Student: The target is a DUF732 domain-containing protein from Mycobacterium sp. 1465703.0, and the binder is a nanobody, numbered sequentially along its chain.

Target: MEYVYDVMVRRHYNFANPDEAVKYGYGICDNLRGNASYAQIMGDVKRDVMPNDEFAANYLVSYAVNLLCPAQIWQLRNSAAGYQPPAQ

Starting design: EVQLVESGGGLVQPGGSLRLSCVGSGRLSSDAIMGWYRQAPGQEPEFLARINSRGTTYYADSVKGRFTISRDLAKSTVYLQMDYLKPEDTAVYYCNALDENIFGFAWGQGTQVTVSS

Folding the sequences together gives this model.
């Protein structure tokens, strides 16, 4: 599964195992179907997962939606319009 | 910035073939995952195919066996070969790029494919 490779091998989030990473990713998909915005999901990820900088959170959100629930990609894109990363 | 430009759309008869191209420019990494989506008027967008930097492909069931995604890394280009086209394939086709260096993902402007007698 491409998602597991990108999240568990290319990146090292603090998931206990690949199944937990997959469960979390589908949780993002469920929240998006429930009309959570990109900003809300980013906020959730930054609270739930380490590392939690803007790039790490974006990677997990973007890859989860694109790889696990691509039918929701336009909903994510539309709610991401105008998103500004926090100032450094 | 990343720019994606689709080309190769047009009018084709049922049973015909088209090859779409998507050229990426800007800060697109060599590890980007490239993909194709389509949207017909009044329809939800539909995922078609994606290819990663190692050449591994994944297809939606609706196009498996008829569409082939490929890439040319030296040209930063991804292709979609579409065979045995049907009227149901009529849509605007969009390329996208999923990249670790881009917040969100990059999108092209789309190219129209029309399958009609």
């Amino acid at each position: 599964m491409e998602y597991v490779y990108d999240v568990m091998v290319r990146r090292h989030y603090n998931f206990a195992n690949p199944d937990e990473a997959v469960k979390y990713g589908y949780g993002i998909c469920d929240n998006l179907r429930g009309n959570a915005s990109y900003a809300q999901i980013m906020g959730d990820v930054k609270r739930d997962v380490m590392p939690n900088d803007e790039f790490a959170a974006n990677y997990l959100v973007s890859y989860a939606v694109n790889l696990l629930c691509p039918a929701q990609i336009w909903q994510l894109r539309n709610s991401a319009a105008g998103y500004q990363p926090p100032a450094q | 910035e990343v720019q994606l430009v689709e080309s190769g759309g047009g009018l084709v008869q049922p049973g015909g073939s088209l090859r779409l191209s998507c050229v990426g420019s800007g800060r697109l990494s060599s590890d980007a995952i490239m993909g194709w989506y389509r949207q017909a008027p009044g329809q939800e967008p539909e995922f078609l195919a994606r290819i990663n930097s190692r050449g591994t492909t994944y297809y939606a069931d609706s196009v498996k066996g008829r569409f082939t995604i490929s890439r040319d890394l030296a040209k930063s280009t991804v292709y979609l070969q579409m065979d045995y086209l049907k009227p149901e394939d009529t849509a605007v086709y969009y390329c996208n790029a999923l990249d670790e260096n881009i917040f969100g993902f990059a999108w092209g402007q789309g190219t129209q494919v029309t399958v009609s007698s």

How does the starting design sit?

Tutor: It lies against a mostly helical surface. The binder's CDR1 and CDR2 loops meet target E2, Y5, R10 and L67, while CDR3 reaches from target R10 across F55, N58 and Y63 to L76 and R77. Framework residues cover target P70, I73 and W74. All structures and binding effects discussed here are computed, not measured. Each candidate is built on and compared with the reference, the best design so far.

Student: What happens with I to F at position 102, G to P at 104 and F to Q at 105?

Tutor: Binder I102 and G104 make backbone hydrogen bonds to target N58, and F105 rests against target I73, L76 and R77. The candidate ranks far worse. No reliable binding pose emerges, and the three mutations cannot be separated.

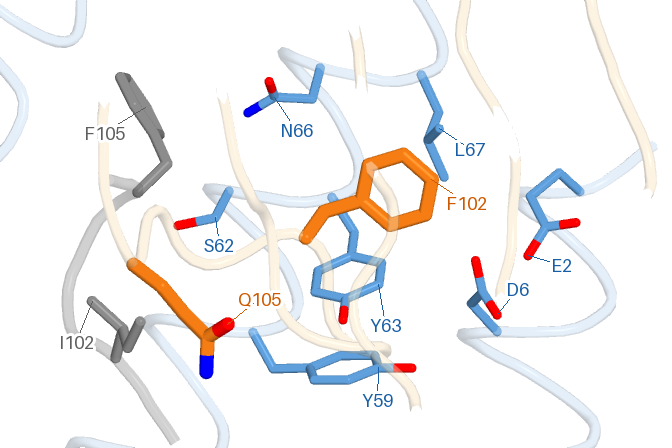
I to F at 102 and F to Q at 105, overlaid on the earlier pose, with old side chains gray, new ones orange and target residues, including Y63 and N66, blue. Dashes in these pictures mark polar contacts in a single prediction; the text follows the consensus of the predictions, so the two can differ.

Student: And R to S at position 54?

Tutor: R54 forms a salt bridge with target E2 and touches Y5. Predicted affinity decreases. Serine seems too short to keep either contact, and binder R50 pairing with E2 instead apparently does not compensate.

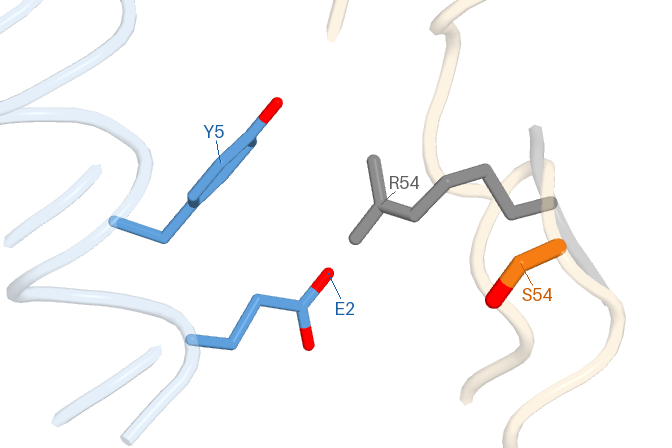
R to S at 54, with target E2 and Y5.

Student: What about L to I at position 98?

Tutor: L98 sits against target S62, Y63 and N66. The mutation is disfavored by the calculation. Isoleucine loses S62, and binder E100 loses target R10 and Y59, so branching nearer the backbone may shift the loop.

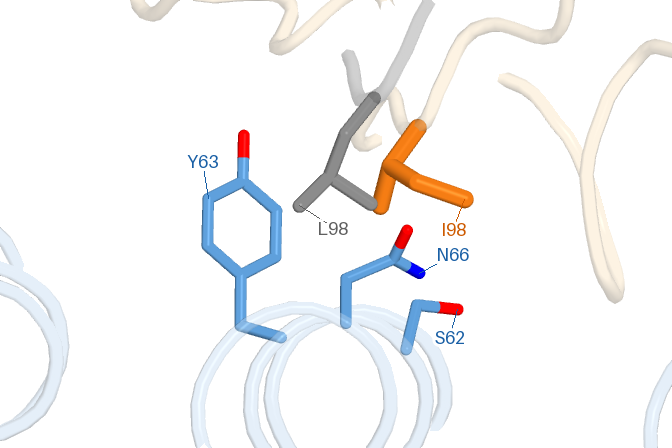
L to I at 98, with target S62, Y63 and N66.

Student: How does R to M at position 50 fare?

Tutor: R50 touches target L67. The predicted effect is negative. Methionine keeps that contact, but binder E100 again loses target R10 and Y59, suggesting an indirect cost.

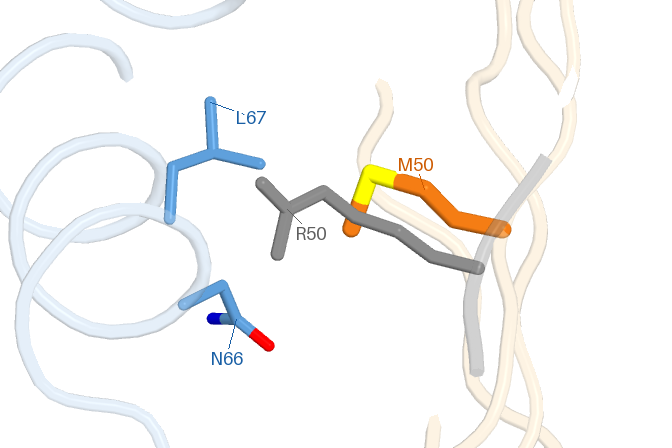
R to M at 50, with target N66 and L67.

Student: What of L to A at position 98, E to M at 100 and F to L at 103?

Tutor: L98 lies on the target helix around Y63, E100 pairs with target R10 and R11, and F103 covers target E54, F55, N58, Y83 and P85. This is a poorer predicted binder. A98 keeps only Y63, M100 touches target Y59 without the salt bridges, and L103 loses N58. Any of these losses could contribute.

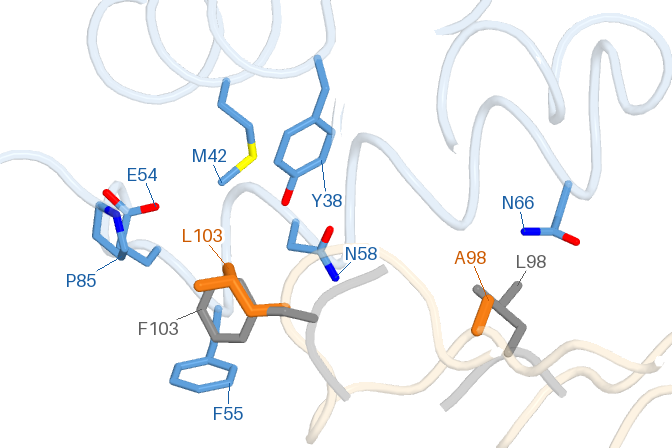
F to L at 103 and L to A at 98, with target residues including F55, N58 and N66.

Student: And N to R at position 52, L to R at 98 and G to L at 104?

Tutor: N52 hydrogen-bonds to target E2, L98 lies by target Y63, and the G104 backbone bonds to target N58. The calculation strongly disfavors this set and cannot place it reliably. Burying a charge at 98 is one possible cause.

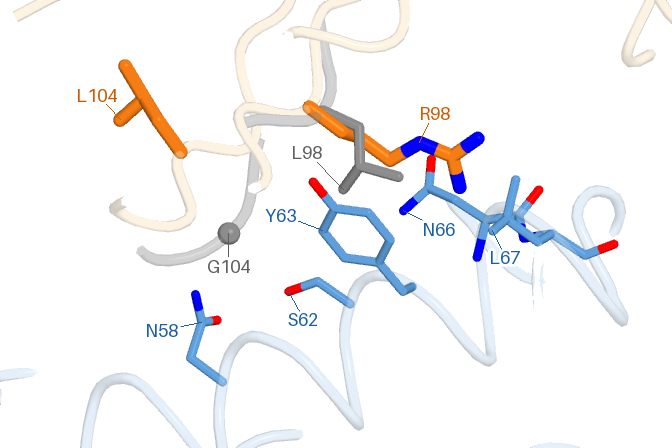
L to R at 98 and G to L at 104, overlaid on the earlier pose near target N58, Y63 and N66.

Student: What about L to G at position 98, I to P at 102 and F to L at 103?

Tutor: The original residues contact the target around Y63, N58 and F55, respectively. Predicted affinity decreases sharply. The pose is uncertain, though glycine and proline could plausibly reshape CDR3.

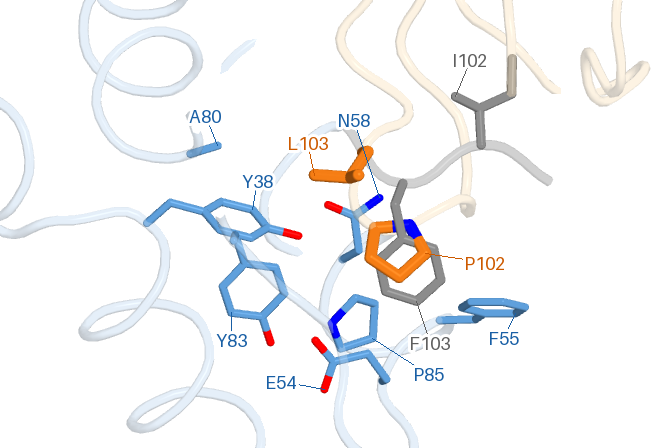
F to L at 103 and I to P at 102, with target residues including F55, N58 and Y83.

Student: And R to G at position 50 with D to A at 99?

Tutor: R50 leans on target L67, while D99 only grazes target Y63. The pair ranks much worse, with no dependable pose to explain why.

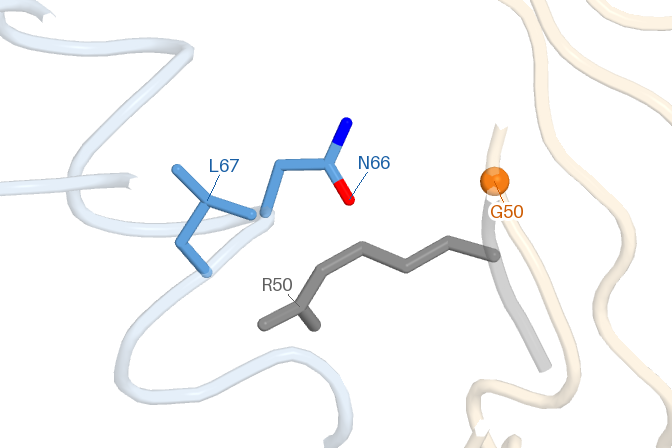
R to G at 50, with target N66 and L67.

Student: What does G to Q at position 104 do?

Tutor: G104 offers just its backbone bond to target N58. Predicted affinity increases, and this candidate becomes the reference. Glutamine gives up that bond but reaches target A80, perhaps covering surface that glycine leaves open.

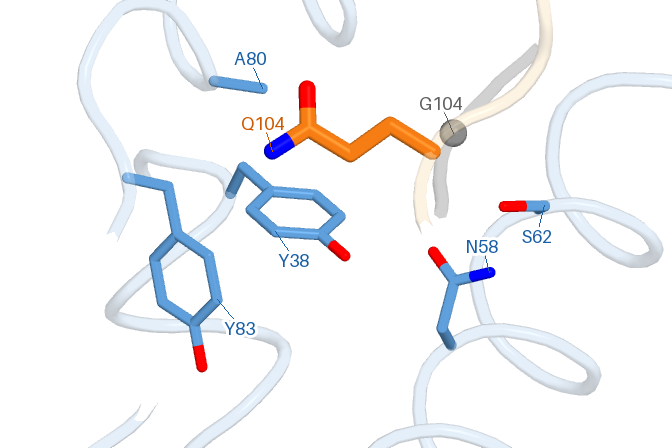
G to Q at 104, with target residues including Y38, N58 and A80.

Student: How about D to H at position 31, I to Y at 33 and S to H at 53?

Tutor: D31 forms a salt bridge with target R10, I33 touches target E2, and S53 has no lasting contact. The candidate ranks better, so all three mutations carry forward. H31 stays against R10 without the salt bridge, and H53 remains free. Y33 spans target E2, D6 and L67, hydrogen-bonding to D6, while binder R50 gains bonds to target E2 and N66. The added bonds may help, but no single mutation can take the credit.

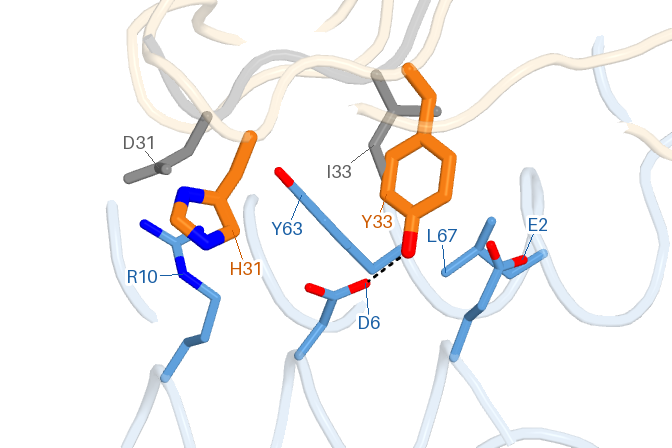
I to Y at 33 and D to H at 31, with target residues including E2, D6 and R10.

Student: And S to D at position 30 with Q to L at 104?

Tutor: S30 makes no stable contact, and in this reference Q104 lies against target Y38. The predicted effect is strongly negative. D30 stays free and L104 still meets Y38. Binder L98 loses target L67, and E100 its backbone bond to target Y63, but that hardly explains so large a drop.

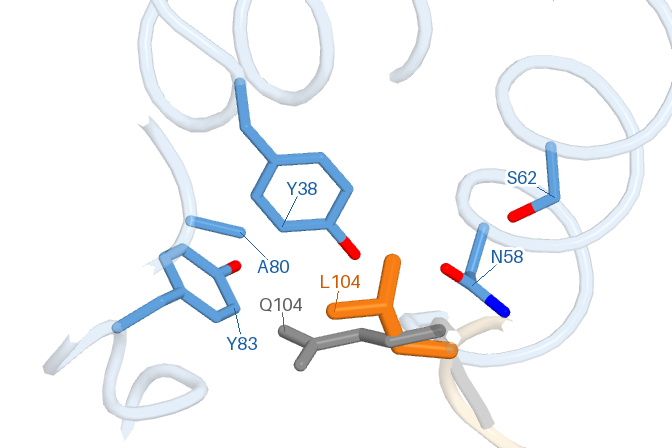
Q to L at 104, with target residues including Y38, N58 and A80.

Student: What about N to R at position 52 alone?

Tutor: N52 touches target E2 and hydrogen-bonds to it. Arginine ranks worse. It forms a salt bridge with target D6 but comes close to target R10, so repulsion and the lost bond probably outweigh the gain.

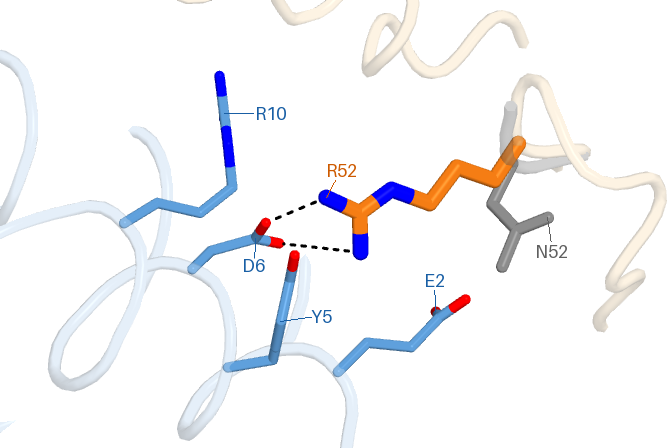
N to R at 52, with target E2, Y5, D6 and R10.

Student: And S to D at position 30 by itself?

Tutor: S30 has no steady partner on the target. Predicted affinity is essentially unchanged, and the reference stays. Aspartate finds no partner either. This points to leucine at 104 as the likely problem in the earlier pair.

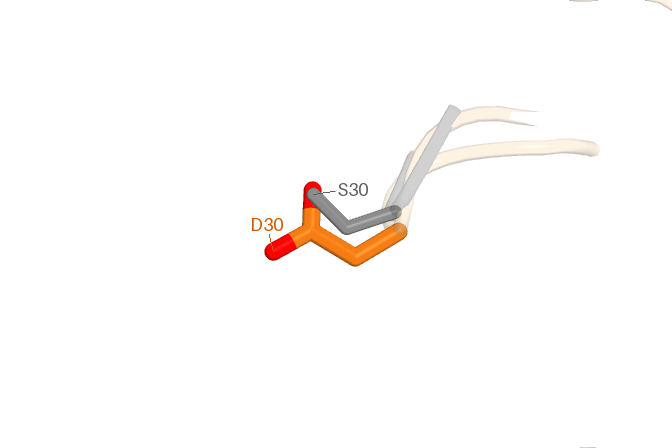
S to D at 30, with no target residue near enough to draw.

Student: What happens with Y to I at position 33 and Q to P at 104?

Tutor: Y33 contacts target E2, D6 and L67, and Q104 contacts target Y38. This is a better predicted binder and the new reference. I33 keeps E2 and L67, while P104 restores the backbone bond to target N58. Binder Y37, H53 and L98 gain interactions with target N66, Y5 and Y63, respectively, although R50 and E100 each lose a salt bridge. Proline may steady the loop, but its effect is not isolated.

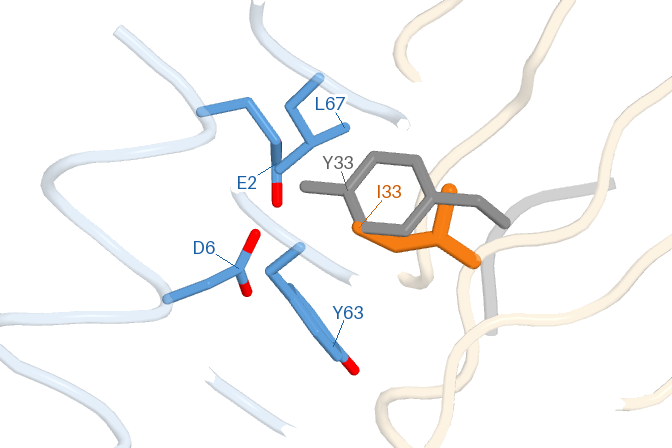
Y to I at 33, with target E2, D6, Y63 and L67.

Student: How does F to M at position 105 fare?

Tutor: F105 now sits among target Y38, L76, R77 and A80. Predicted affinity decreases greatly. Methionine touches target S62 and I73 instead, suggesting that a flexible chain cannot fill the ring's place.

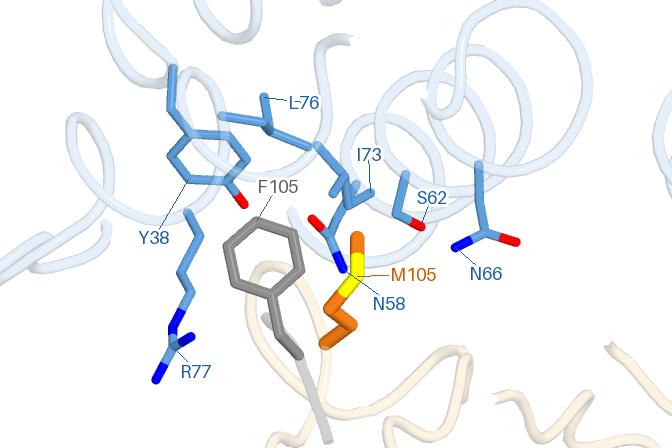
F to M at 105, with target residues including Y38, S62, I73 and L76.

Student: And R to L at position 50, L to M at 98 and P to V at 104?

Tutor: R50 touches target L67, L98 covers target S62, Y63, N66 and L67, and P104 bonds to target N58. The combination is heavily disfavored. L50 scarcely reaches L67, and M98 loses S62 and the backbone bond to Y63. V104 adds contacts, including target Y38, but binder F105 loses Y38, so valine may crowd it. The blame cannot be divided.

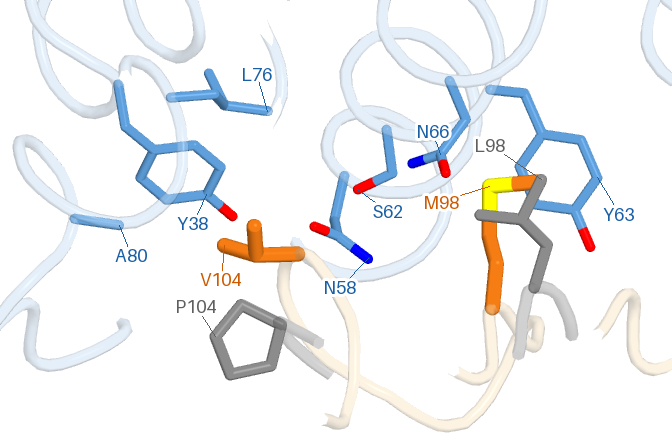
L to M at 98 and P to V at 104, with target residues including Y38, S62 and Y63.

Student: What about S to D at position 30 with T to S at 56?

Tutor: Neither original residue holds on to the target. The candidate ranks about level and is not kept. The replacements also lack steady contacts, which probably explains the indifference.

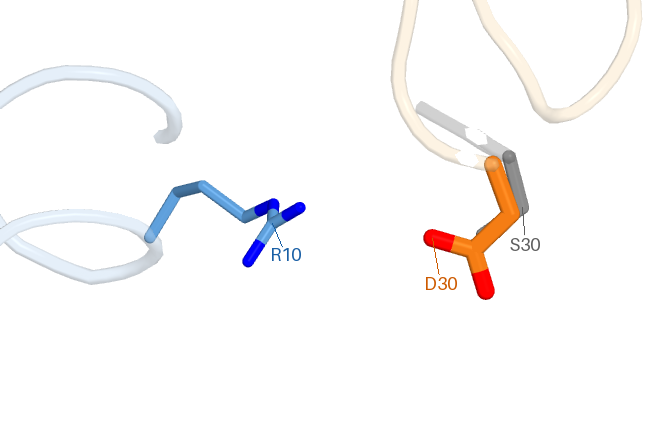
S to D at 30, with target R10.

Student: And F to W at position 105?

Tutor: F105 occupies the patch of target Y38, L76, R77 and A80. Tryptophan makes a poorer predicted binder. It stays there but loses L76, while binder E100 and F103 lose target Y59 and Y83. The larger ring may displace the loop.

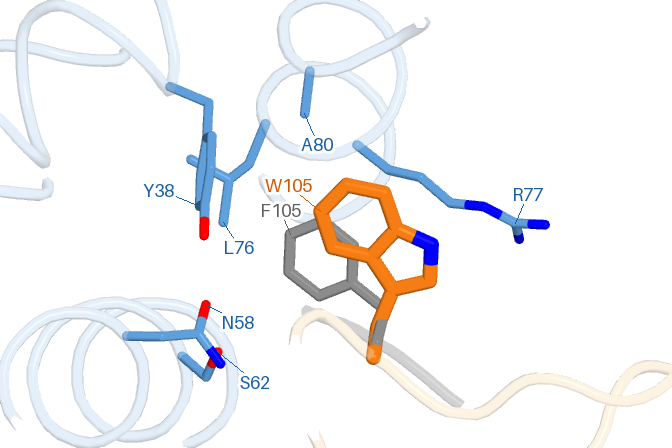
F to W at 105, with target residues including Y38, L76, R77 and A80.

Student: What of H to D at position 31 with F to D at 105?

Tutor: H31 hydrogen-bonds to target R10, and F105 fills that same patch. The pair ranks far worse. D31 regains its salt bridge with R10, but D105 leaves the patch and bonds to target N66. Losing the ring is the likelier cause, given the methionine result.

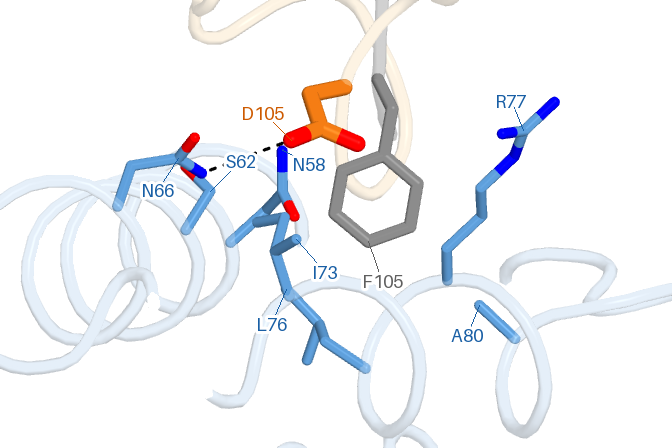
F to D at 105, with target residues including N66, L76 and R77.

Student: Which design comes out best overall?

Tutor: The one carrying D to H at position 31, S to H at 53 and G to P at 104, with position 33 back at isoleucine. It ranks far better than the start, and its interface is confidently predicted.

Final design: EVQLVESGGGLVQPGGSLRLSCVGSGRLSSHAIMGWYRQAPGQEPEFLARINHRGTTYYADSVKGRFTISRDLAKSTVYLQMDYLKPEDTAVYYCNALDENIFPFAWGQGTQVTVSS

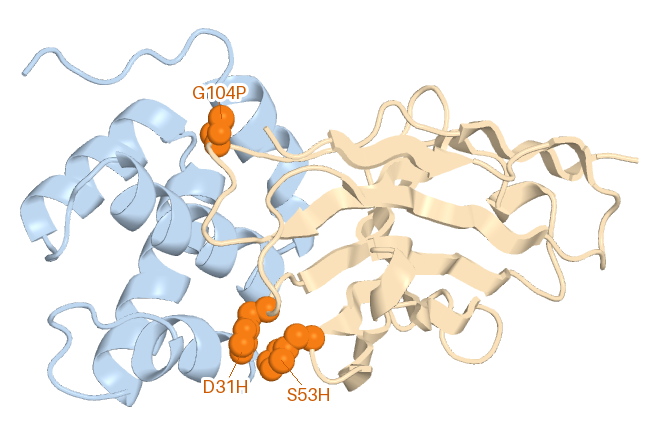
The final complex, with the target pale blue, the binder pale orange and side chains that differ from the start as orange spheres.

Student: So what does this target want from a binder?

Tutor: The predictions favor a closely fitted CDR3: phenylalanine at 105 against target Y38, L76, R77 and A80, and leucine at 98 along the helix around target Y63. At 104, glutamine is favored over glycine, and proline appears in the best design, though also in one strongly disfavored combination. That design retains E100 opposite target R10, F103 by target F55, and framework aromatics over target P70, I73 and W74.

In CDR2, the predictions favor keeping arginine at 50 and 54, and neutral, hydrogen-bonding asparagine at 52, beside the mixed charges of target E2, D6 and R10. Histidines at 31 and 53 are supported only in combination, and the mutations at 30 and 56 matter little. The calculations argue against removing or enlarging the ring at 105, reshaping the side chain at 98, adding positive charge at 52 and, probably, placing leucine at 104.